# Editing a minibinder against a Methylophilaceae transmembrane protein

The starting design is a 68-residue minibinder that lays its first strand alongside a strand of its target, a transmembrane protein from Methylophilaceae, or possibly one domain of it.

Target sequence: MLLAWLGFACLLLISQISHAAASDDIARGKQVAQIVYGIVSYTRWPAPFPELQLCITGDTRYADALMAGAPNPMHPRITVRQLALHTPEAVAQCQIAYLGTMENGERESLLAQLIGQPVLIISEPPPSCSAGGMFCLLFREDNVYFEVNLDTIARSGLRVHPNVLQLGKRKASP

Starting binder: DDDDFFLPADEQRSTRSRLRNLRSAVKRVASSDDDDDFERELRFRIGGRVFEFEFDSGNYRMVLEEVR

Folding the sequences together gives this model.
């Protein structure tokens, strides 16, 4: 009977698993900023601009580092703005549009303003580029990739250098 | 001339021609920068369809396959 009471050292509440998600979001946000500014650096607009307007709209998860600005000086300079979805015409005035999630009707309205215009469209998942973006981000494991919609790019008059395809490269091993 | 320096964005050309030009552009990028240890996978929407382009670790290979 005495040994039965020594077995009652049960109950350790071990549920402390919450820090990884926030750290992953910050790291991914930094990767996203590097990729977005990289894509911009490989893109040529059909008209010269002394500055480029980068407009962020929709519900974004990874835009914080992008909002902080380019990590290195860029020429032309990039000004980052956040715009409400209620003003799709204002987003169409930008040179770069970074799109978060939004309802399907809102996305369709926005893309109707952007497609055919010289606006570089980069979007967070979901959805993929089937909805009409240009560079549609994909997150796999700890890497950021993108799908490229060459049909949308062709309609815009933008010119994109193939070196954009080196962005997001993962070094396999030293 | 200058077409060699940009991703193929000519809607008037056939999908086959645009894919050929895409392969050529990717090949130039890959051959100019390679260590043997890089891996990557890219998806392209062209002609209303999605194609996947990948490099093989330790070996250079272009694989362009339609993804459904």
């Amino acid at each position: 009977m005495l040994l039965a009471w020594l077995g009652f050292a049960c109950l350790l509440l071990i549920s402390q698993i919450s820090h990884a998600a926030a750290s992953d979001d910050i790291a991914r946000g930094k990767q996203v900023a590097q990729i977005v500014y990289g894509i911009v650096s490989y893109t040529r607009w059909p008209a010269p601009f002394p500055e480029l307007q980068l407009c962020i709209t929709g519900d974004t998860r990874y835009a914080d580092a992008l909002m902080a600005g380019a990590p290195n000086p860029m020429h032309p300079r990039i000004t980052v703005r956040q715009l409400a979805l209620h003003t799709p015409e204002a987003v169409a005035q930008c040179q770069i549009a970074y799109l978060g999630t939004m309802e399907n009707g809102e996305r369709e309205s926005l893309l109707a303003q952007l497609i055919g215009q010289p606006v570089l469209i980069i979007s967070e998942p979901p959805p993929s580029c089937s909805a009409g973006g240009m560079f549609c981000l994909l997150f796999r494991e700890d890497n950021v990739y993108f799908e490229v919609n060459l049909d949308t790019i062709a309609r815009s008059g933008l010119r994109v250098h193939p070196n954009v395809l080196q962005l997001g490269k993962r070094k396999a091993s030293p | 001339d200058d077409d060699d320096f940009f991703l193929p964005a000519d809607e008037q050309r056939s999908t086959r021609s645009r894919l050929r030009n895409l392969r050529s552009a990717v090949k130039r990028v890959a051959s100019s920068d390679d260590d043997d240890d890089f891996e990557r996978e890219l998806r392209f929407r062209i002609g209303g369809r999605v194609f996947e382009f990948e490099f093989d670790s330790g070996n250079y290979r272009m694989v362009l396959e339609e993804v459904r």

Binder Arg43 and Arg45 pair backbone to backbone with target Val148 and Leu150. Binder Leu7, Leu22, Phe44 and Ile46 gather around that leucine, while the backbone of Gly47 and Gly48 hydrogen-bonds to target Asp151. The binder's N-terminal loop runs past target Val160, and its helix rests against target Pro162 and Gln166.

All structures and changes in binding here are predicted, not measured.

## 1. P8F and G48K

Binder Pro8, in the N-terminal loop, grazes target Leu150, and Gly48 bonds to target Asp151. Together, P8F and G48K are predicted to hinder binding, so the starting design remains the current lead.

Phe8 reaches target Val148, Leu150, Ile153 and Val160, but binder Leu7 loses packing there, and Lys48 gives up the Asp151 bond. The ring may simply displace its neighbour, though either edit could be responsible.

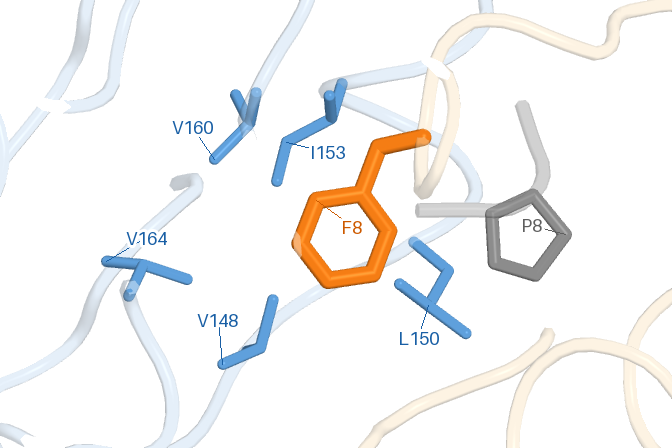
P8F near target Val148, Leu150, Ile153 and Val160, with the old side chain gray, the new one orange and target residues blue. Each close-up shows one of several predicted models, with close polar atoms joined by dashes; only those that persist from model to model count as bonds in the text.

## 2. V29E and R43Y

Val29 on the binder's helix touches target Pro162 and Gln166; binder Arg43 lies against target Glu147 and pairs with Val148. Computationally, the variant binds far less favorably than the current lead and is dropped.

It has no reliable placement, so there are no contacts to interpret. Putting a carboxylate against proline is one plausible cost.

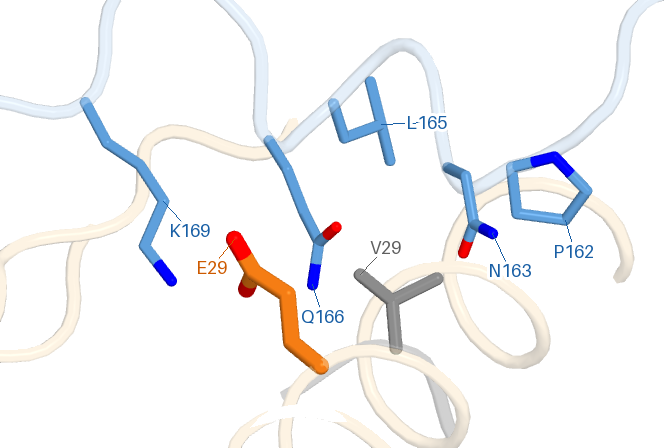
V29E, overlaid on the earlier pose, near target Pro162, Leu165 and Gln166.

## 3. V50I

V50I enlarges a residue on the binder's second strand that only brushes target Glu147. The predicted outcome is essentially no change, and valine stays.

Isoleucine remains just as peripheral, probably leaving its extra carbon nothing to bury against.

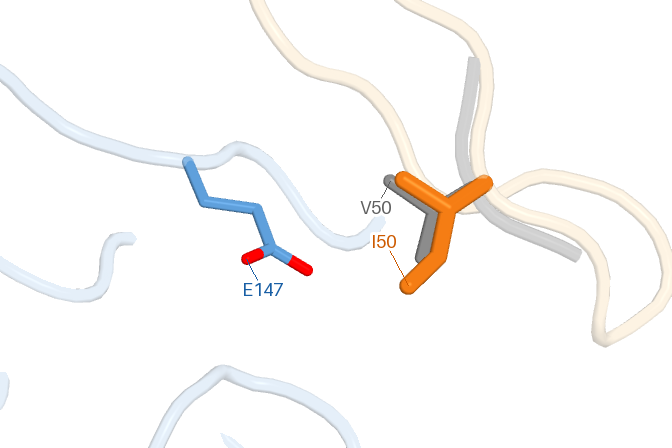
V50I beside target Glu147.

## 4. D37T

Binder Asp37, in the loop before the first strand, shares a backbone hydrogen bond with target Ala172. D37T is modelled as binding-neutral and is not kept.

Threonine makes the same bond, as one might expect when the contact runs through the main chain.

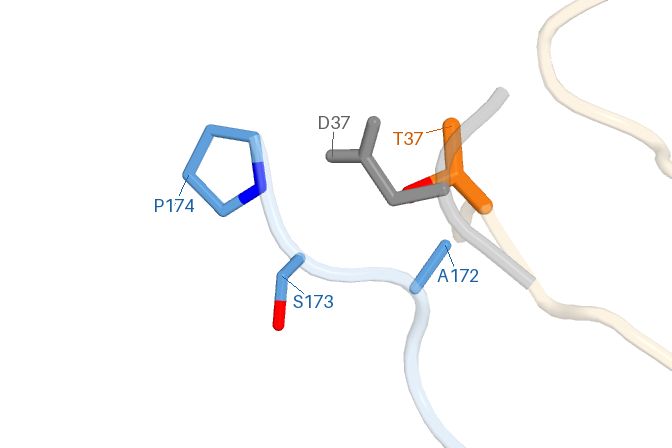
D37T beside target Ala172, Ser173 and Pro174.

## 5. F5Y and L42I

Binder Phe5 skims target Val160, His161 and Pro162, while Leu42, on the pairing strand, hardly reaches target Leu165. The variant is computed to bind more favorably than the current lead, and both edits carry forward.

Tyr5 now settles against His161 and Ile42 against Leu165. A beta-branched side chain suits a strand, and tyrosine suits a partly polar surface, but their contributions cannot be separated.

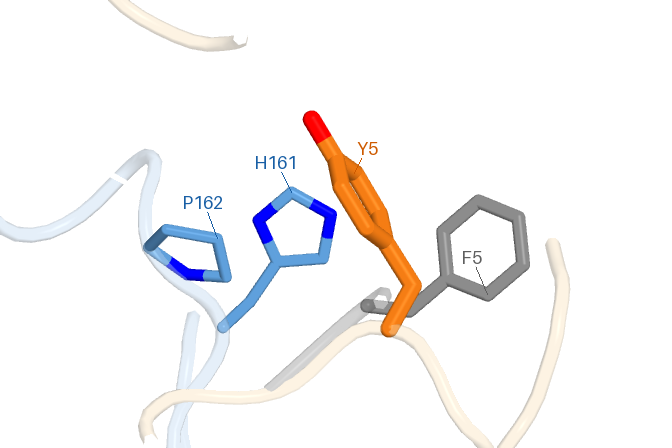
F5Y beside target His161 and Pro162.

## 6. A9V and D37I

These edits alter binder loops where Ala9 touches target Ile153 and Ala154, and Asp37 now only grazes target Ala172. Predicted binding is about unchanged, and neither is retained.

Val9 adds target Arg159, and Ile37 makes the Ala172 backbone bond. Packing lost elsewhere, at target Arg155 and Gln166, may offset these gains.

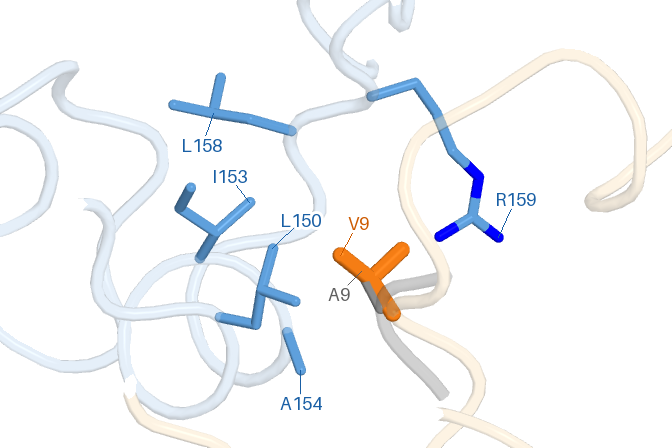
A9V near target Ile153, Ala154 and Arg159.

## 7. E11A

Glu11 in the binder's N-terminal loop rests on target Ala154 and Arg155. E11A is predicted to be neutral for binding, leaving the current lead in place.

Alanine keeps only a faint contact with Ala154, which suggests the glutamate contributes little at this stage.

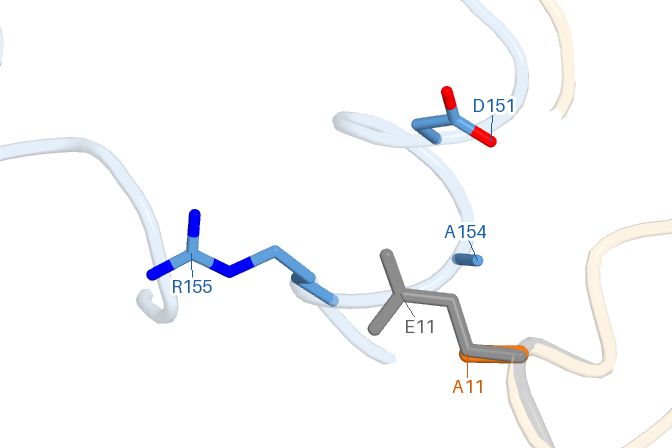
E11A near target Asp151, Ala154 and Arg155.

## 8. R40I

On the binder's pairing strand, Arg40 hydrogen-bonds to the backbone of target Leu165 and lies against Gln166 and Lys169. Computationally, R40I compares favorably with the current lead and is carried forward.

Ile40 keeps the Lys169 contact without the hydrogen bond, and the binder's N-terminal loop rearranges its contacts. The likely benefit is that a strand-favoring hydrocarbon replaces a positive charge beside the lysine.

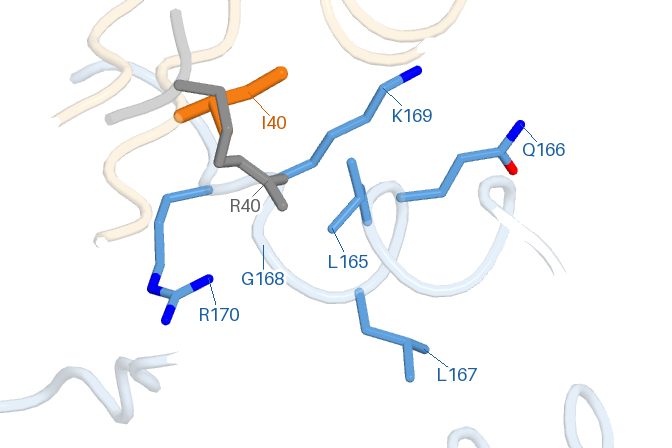
R40I near target Leu165, Gln166 and Lys169.

## 9. F6V and P8A

Binder Phe6 now contacts target Leu150, Val160, His161 and Pro162, and binder Pro8 meets target Gly157 and Arg159. With F6V and P8A, the predicted outcome is an improvement, and this variant becomes the current lead.

Val6 forms a backbone bond with Val160, while Ala8 nestles against target Leu150, Ile153 and Ala154. Binder Tyr5 gains target Tyr42 and Thr43, and binder Leu7 regains Leu150. The smaller residues seem to let the whole loop seat better, though neither can be credited alone.

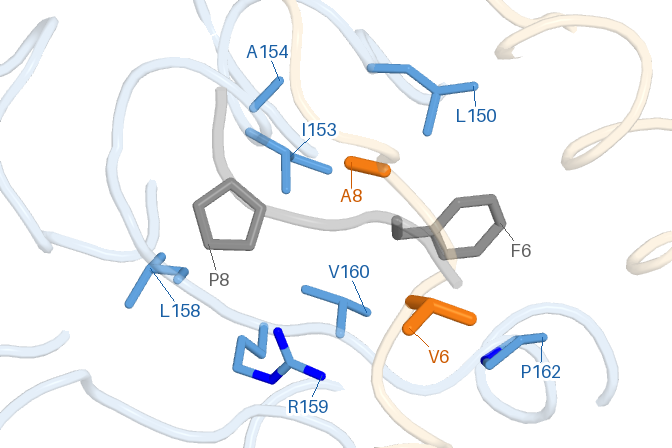
F6V and P8A near target Leu150, Ile153, Ala154 and Val160.

## 10. D35E and G47K

Binder Asp35 is a loop residue with no lasting target contact, whereas the Gly47 backbone bonds to target Asp151. In the model, D35E with G47K hinders binding, and the pair is discarded.

Glu35 stays free and Lys47 keeps the bond, but binder Tyr5 loses target Tyr42, Thr43 and Arg159. The local contacts do not explain the decline; perhaps the turn needs glycine's backbone freedom.

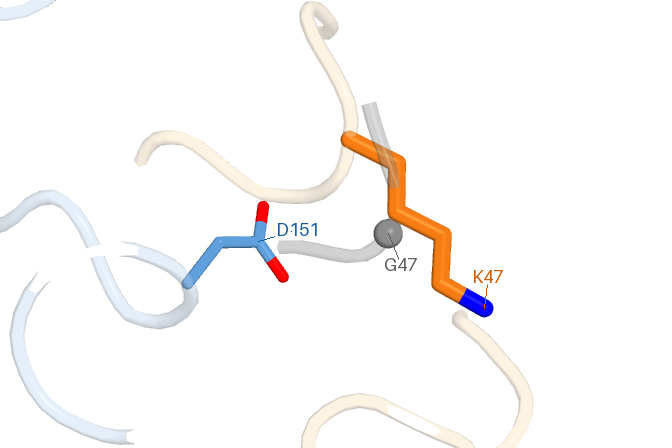
G47K beside target Asp151.

## 11. Y5Q and I40Q

Binder Tyr5 spans target Tyr42 to Arg44 and Arg159 to His161, while binder Ile40 touches target Gly168 and Lys169. The double-glutamine variant is computed to bind less favorably than the current lead, which stands.

Gln5 hydrogen-bonds to His161 and Gln40 to the backbone of target Leu165, but the ring's broad packing and the Ile40 contact with Lys169 disappear. The new polar bonds apparently cannot repay that loss.

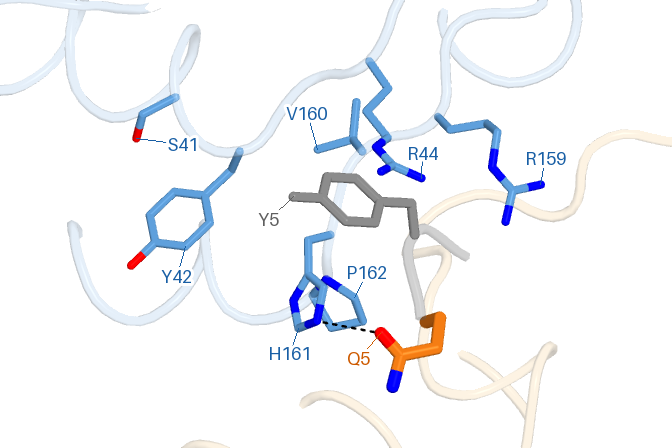
Y5Q near target Tyr42, Arg44, Arg159 and His161.

## 12. E41G and R45T

These edits remove charges from the binder's strand, where Glu41 forms salt bridges with target Arg140 and Arg170, and Arg45 with target Glu147. The predicted outcome is a decline, and neither is kept.

Thr45 preserves the backbone pairing, but the bridges from both positions vanish. Charge matching probably reinforces this strand, and glycine may also loosen it.

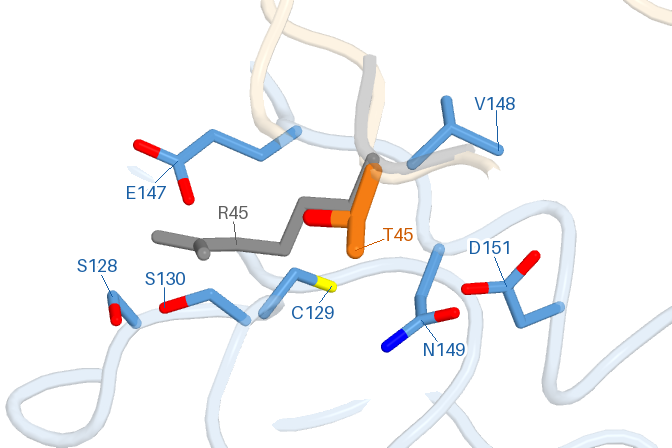
R45T near target Ser130, Glu147 and Asn149.

## 13. F38V and G47R

In the loops flanking the binder's strand, Phe38 leans on target Lys169 and Gly47 bonds to target Asp151. The edits are predicted to hinder binding greatly and are set aside.

Val38 merely brushes target Arg170, and salt bridges to target Lys169 and Arg140 are lost, although Arg47 keeps its backbone bond. Losing the aromatic cover for the lysine, straining the turn, or both could account for this.

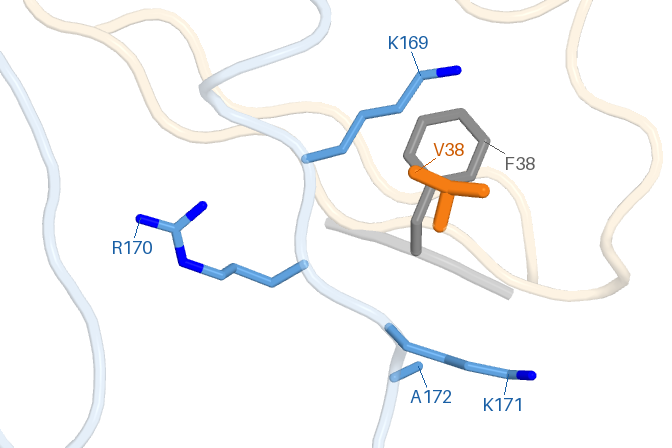
F38V near target Lys169 and Arg170.

## 14. L7A and L22Y

Binder Leu7 fits among target Leu150, Val160, Pro162 and Leu165 and shares a backbone bond with Val160; Leu22, on the binder's helix, also meets Leu150. Computationally, the variant binds far less favorably than the current lead and is rejected.

Ala7 leaves the patch, while Tyr22 spreads onto Pro162 and Leu165. A ring arriving from the helix seems a poor substitute for the loop's leucine and may itself crowd the loop out.

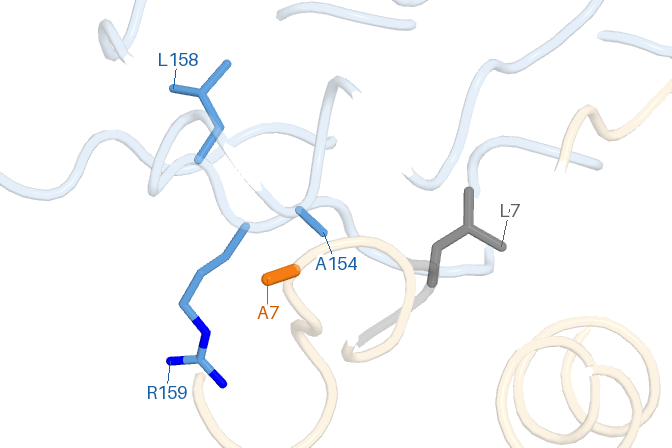
L7A, with the old binder overlaid on the new pose, near target Ala154, Leu158 and Arg159.

## 15. V29I and I42W

Both edits add bulk, where binder Val29 touches target Leu165 and Gln166, and binder Ile42 touches target Phe146 and Leu165. The modelled outcome is a steep decline, so the current lead stays.

Ile29 keeps its partners. Trp42 hydrogen-bonds to the Leu165 backbone but loses Phe146, and binder Tyr5 sheds contacts too. Overfilling the space around Leu165 is a reasonable guess.

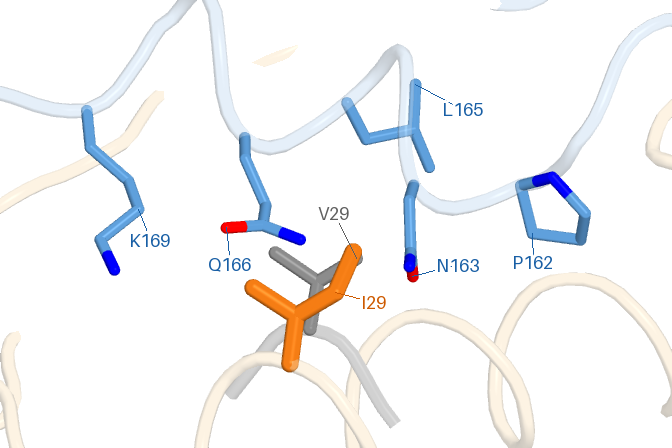
V29I near target Pro162, Leu165 and Gln166.

## 16. Y5H and F44H

Binder Tyr5 covers the surface around target Tyr42 and His161, and binder Phe44 sits on target Val148, Leu150 and Leu165. Histidine at both positions is predicted to hinder binding severely, and the variant is dropped.

No dependable pose emerges. A polar imidazole would plausibly suit the hydrophobic patch poorly, but Y5H may share the blame.

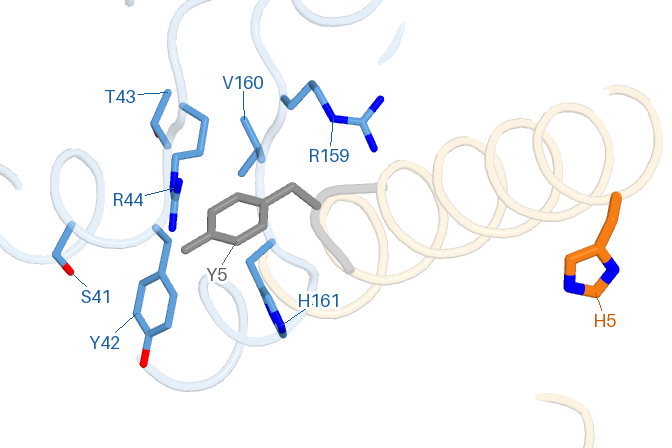
Y5H, overlaid on the earlier pose, near target Tyr42, Arg44 and His161.

## 17. V6F and F44Y

Binder Val6 pairs with the backbone of target Val160, while binder Phe44 contacts target Val148, Leu150 and Leu165. The variant is computed to bind much less favorably than the current lead and is not adopted.

Phe6 loses the backbone bond, Tyr44 loses Leu165, and binder Tyr5 leaves target Tyr42 and Thr43. The restored ring may unseat the loop, and the added hydroxyl may be costly to bury.

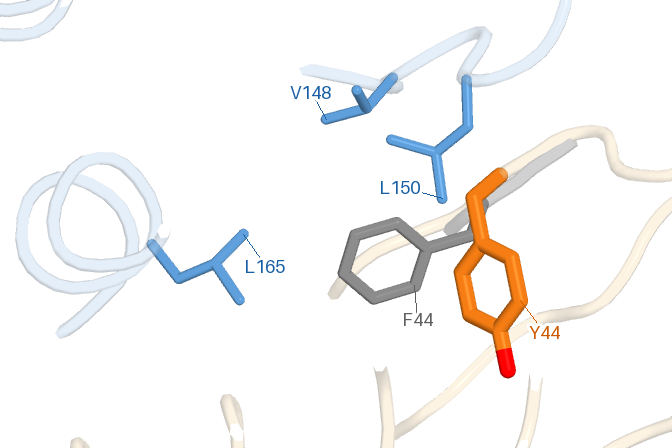
F44Y near target Val148, Leu150 and Leu165.

## The final design and what the target wants

The best design is variant 9, carrying F5Y, F6V, P8A, R40I and L42I. It is predicted to bind far better than the start, with a confidently modelled interface.

Final binder: DDDDYVLAADEQRSTRSRLRNLRSAVKRVASSDDDDDFEIEIRFRIGGRVFEFEFDSGNYRMVLEEVR

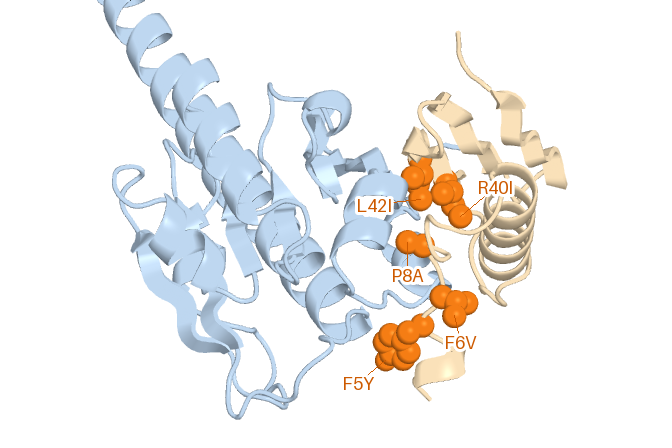
The final complex, with the target pale blue, the binder pale orange and side chains that differ from the start as orange spheres.

The predictions favor a paired strand with closely fitted hydrophobic side chains: binder Ile40 against target Lys169, and binder Ile42 and Phe44 around target Leu165, with binder Leu7 and Leu22 helping cover target Leu150. Complementary charges at binder Glu41 and Arg45 appear to support the strand. In the binder's loops, the favored pattern is tyrosine at 5, small residues at 6 and 8, phenylalanine at 38, and glycines at 47 and 48 beside target Asp151. Binder positions 11, 37 and 50 tolerate the substitutions tried.

Most of this evidence comes from paired edits, so individual assignments are tentative. Taken together, the predictions favor avoiding polar or oversized groups on the hydrophobic patch, long basic residues in the glycine turn, and trades of good packing for a side-chain hydrogen bond.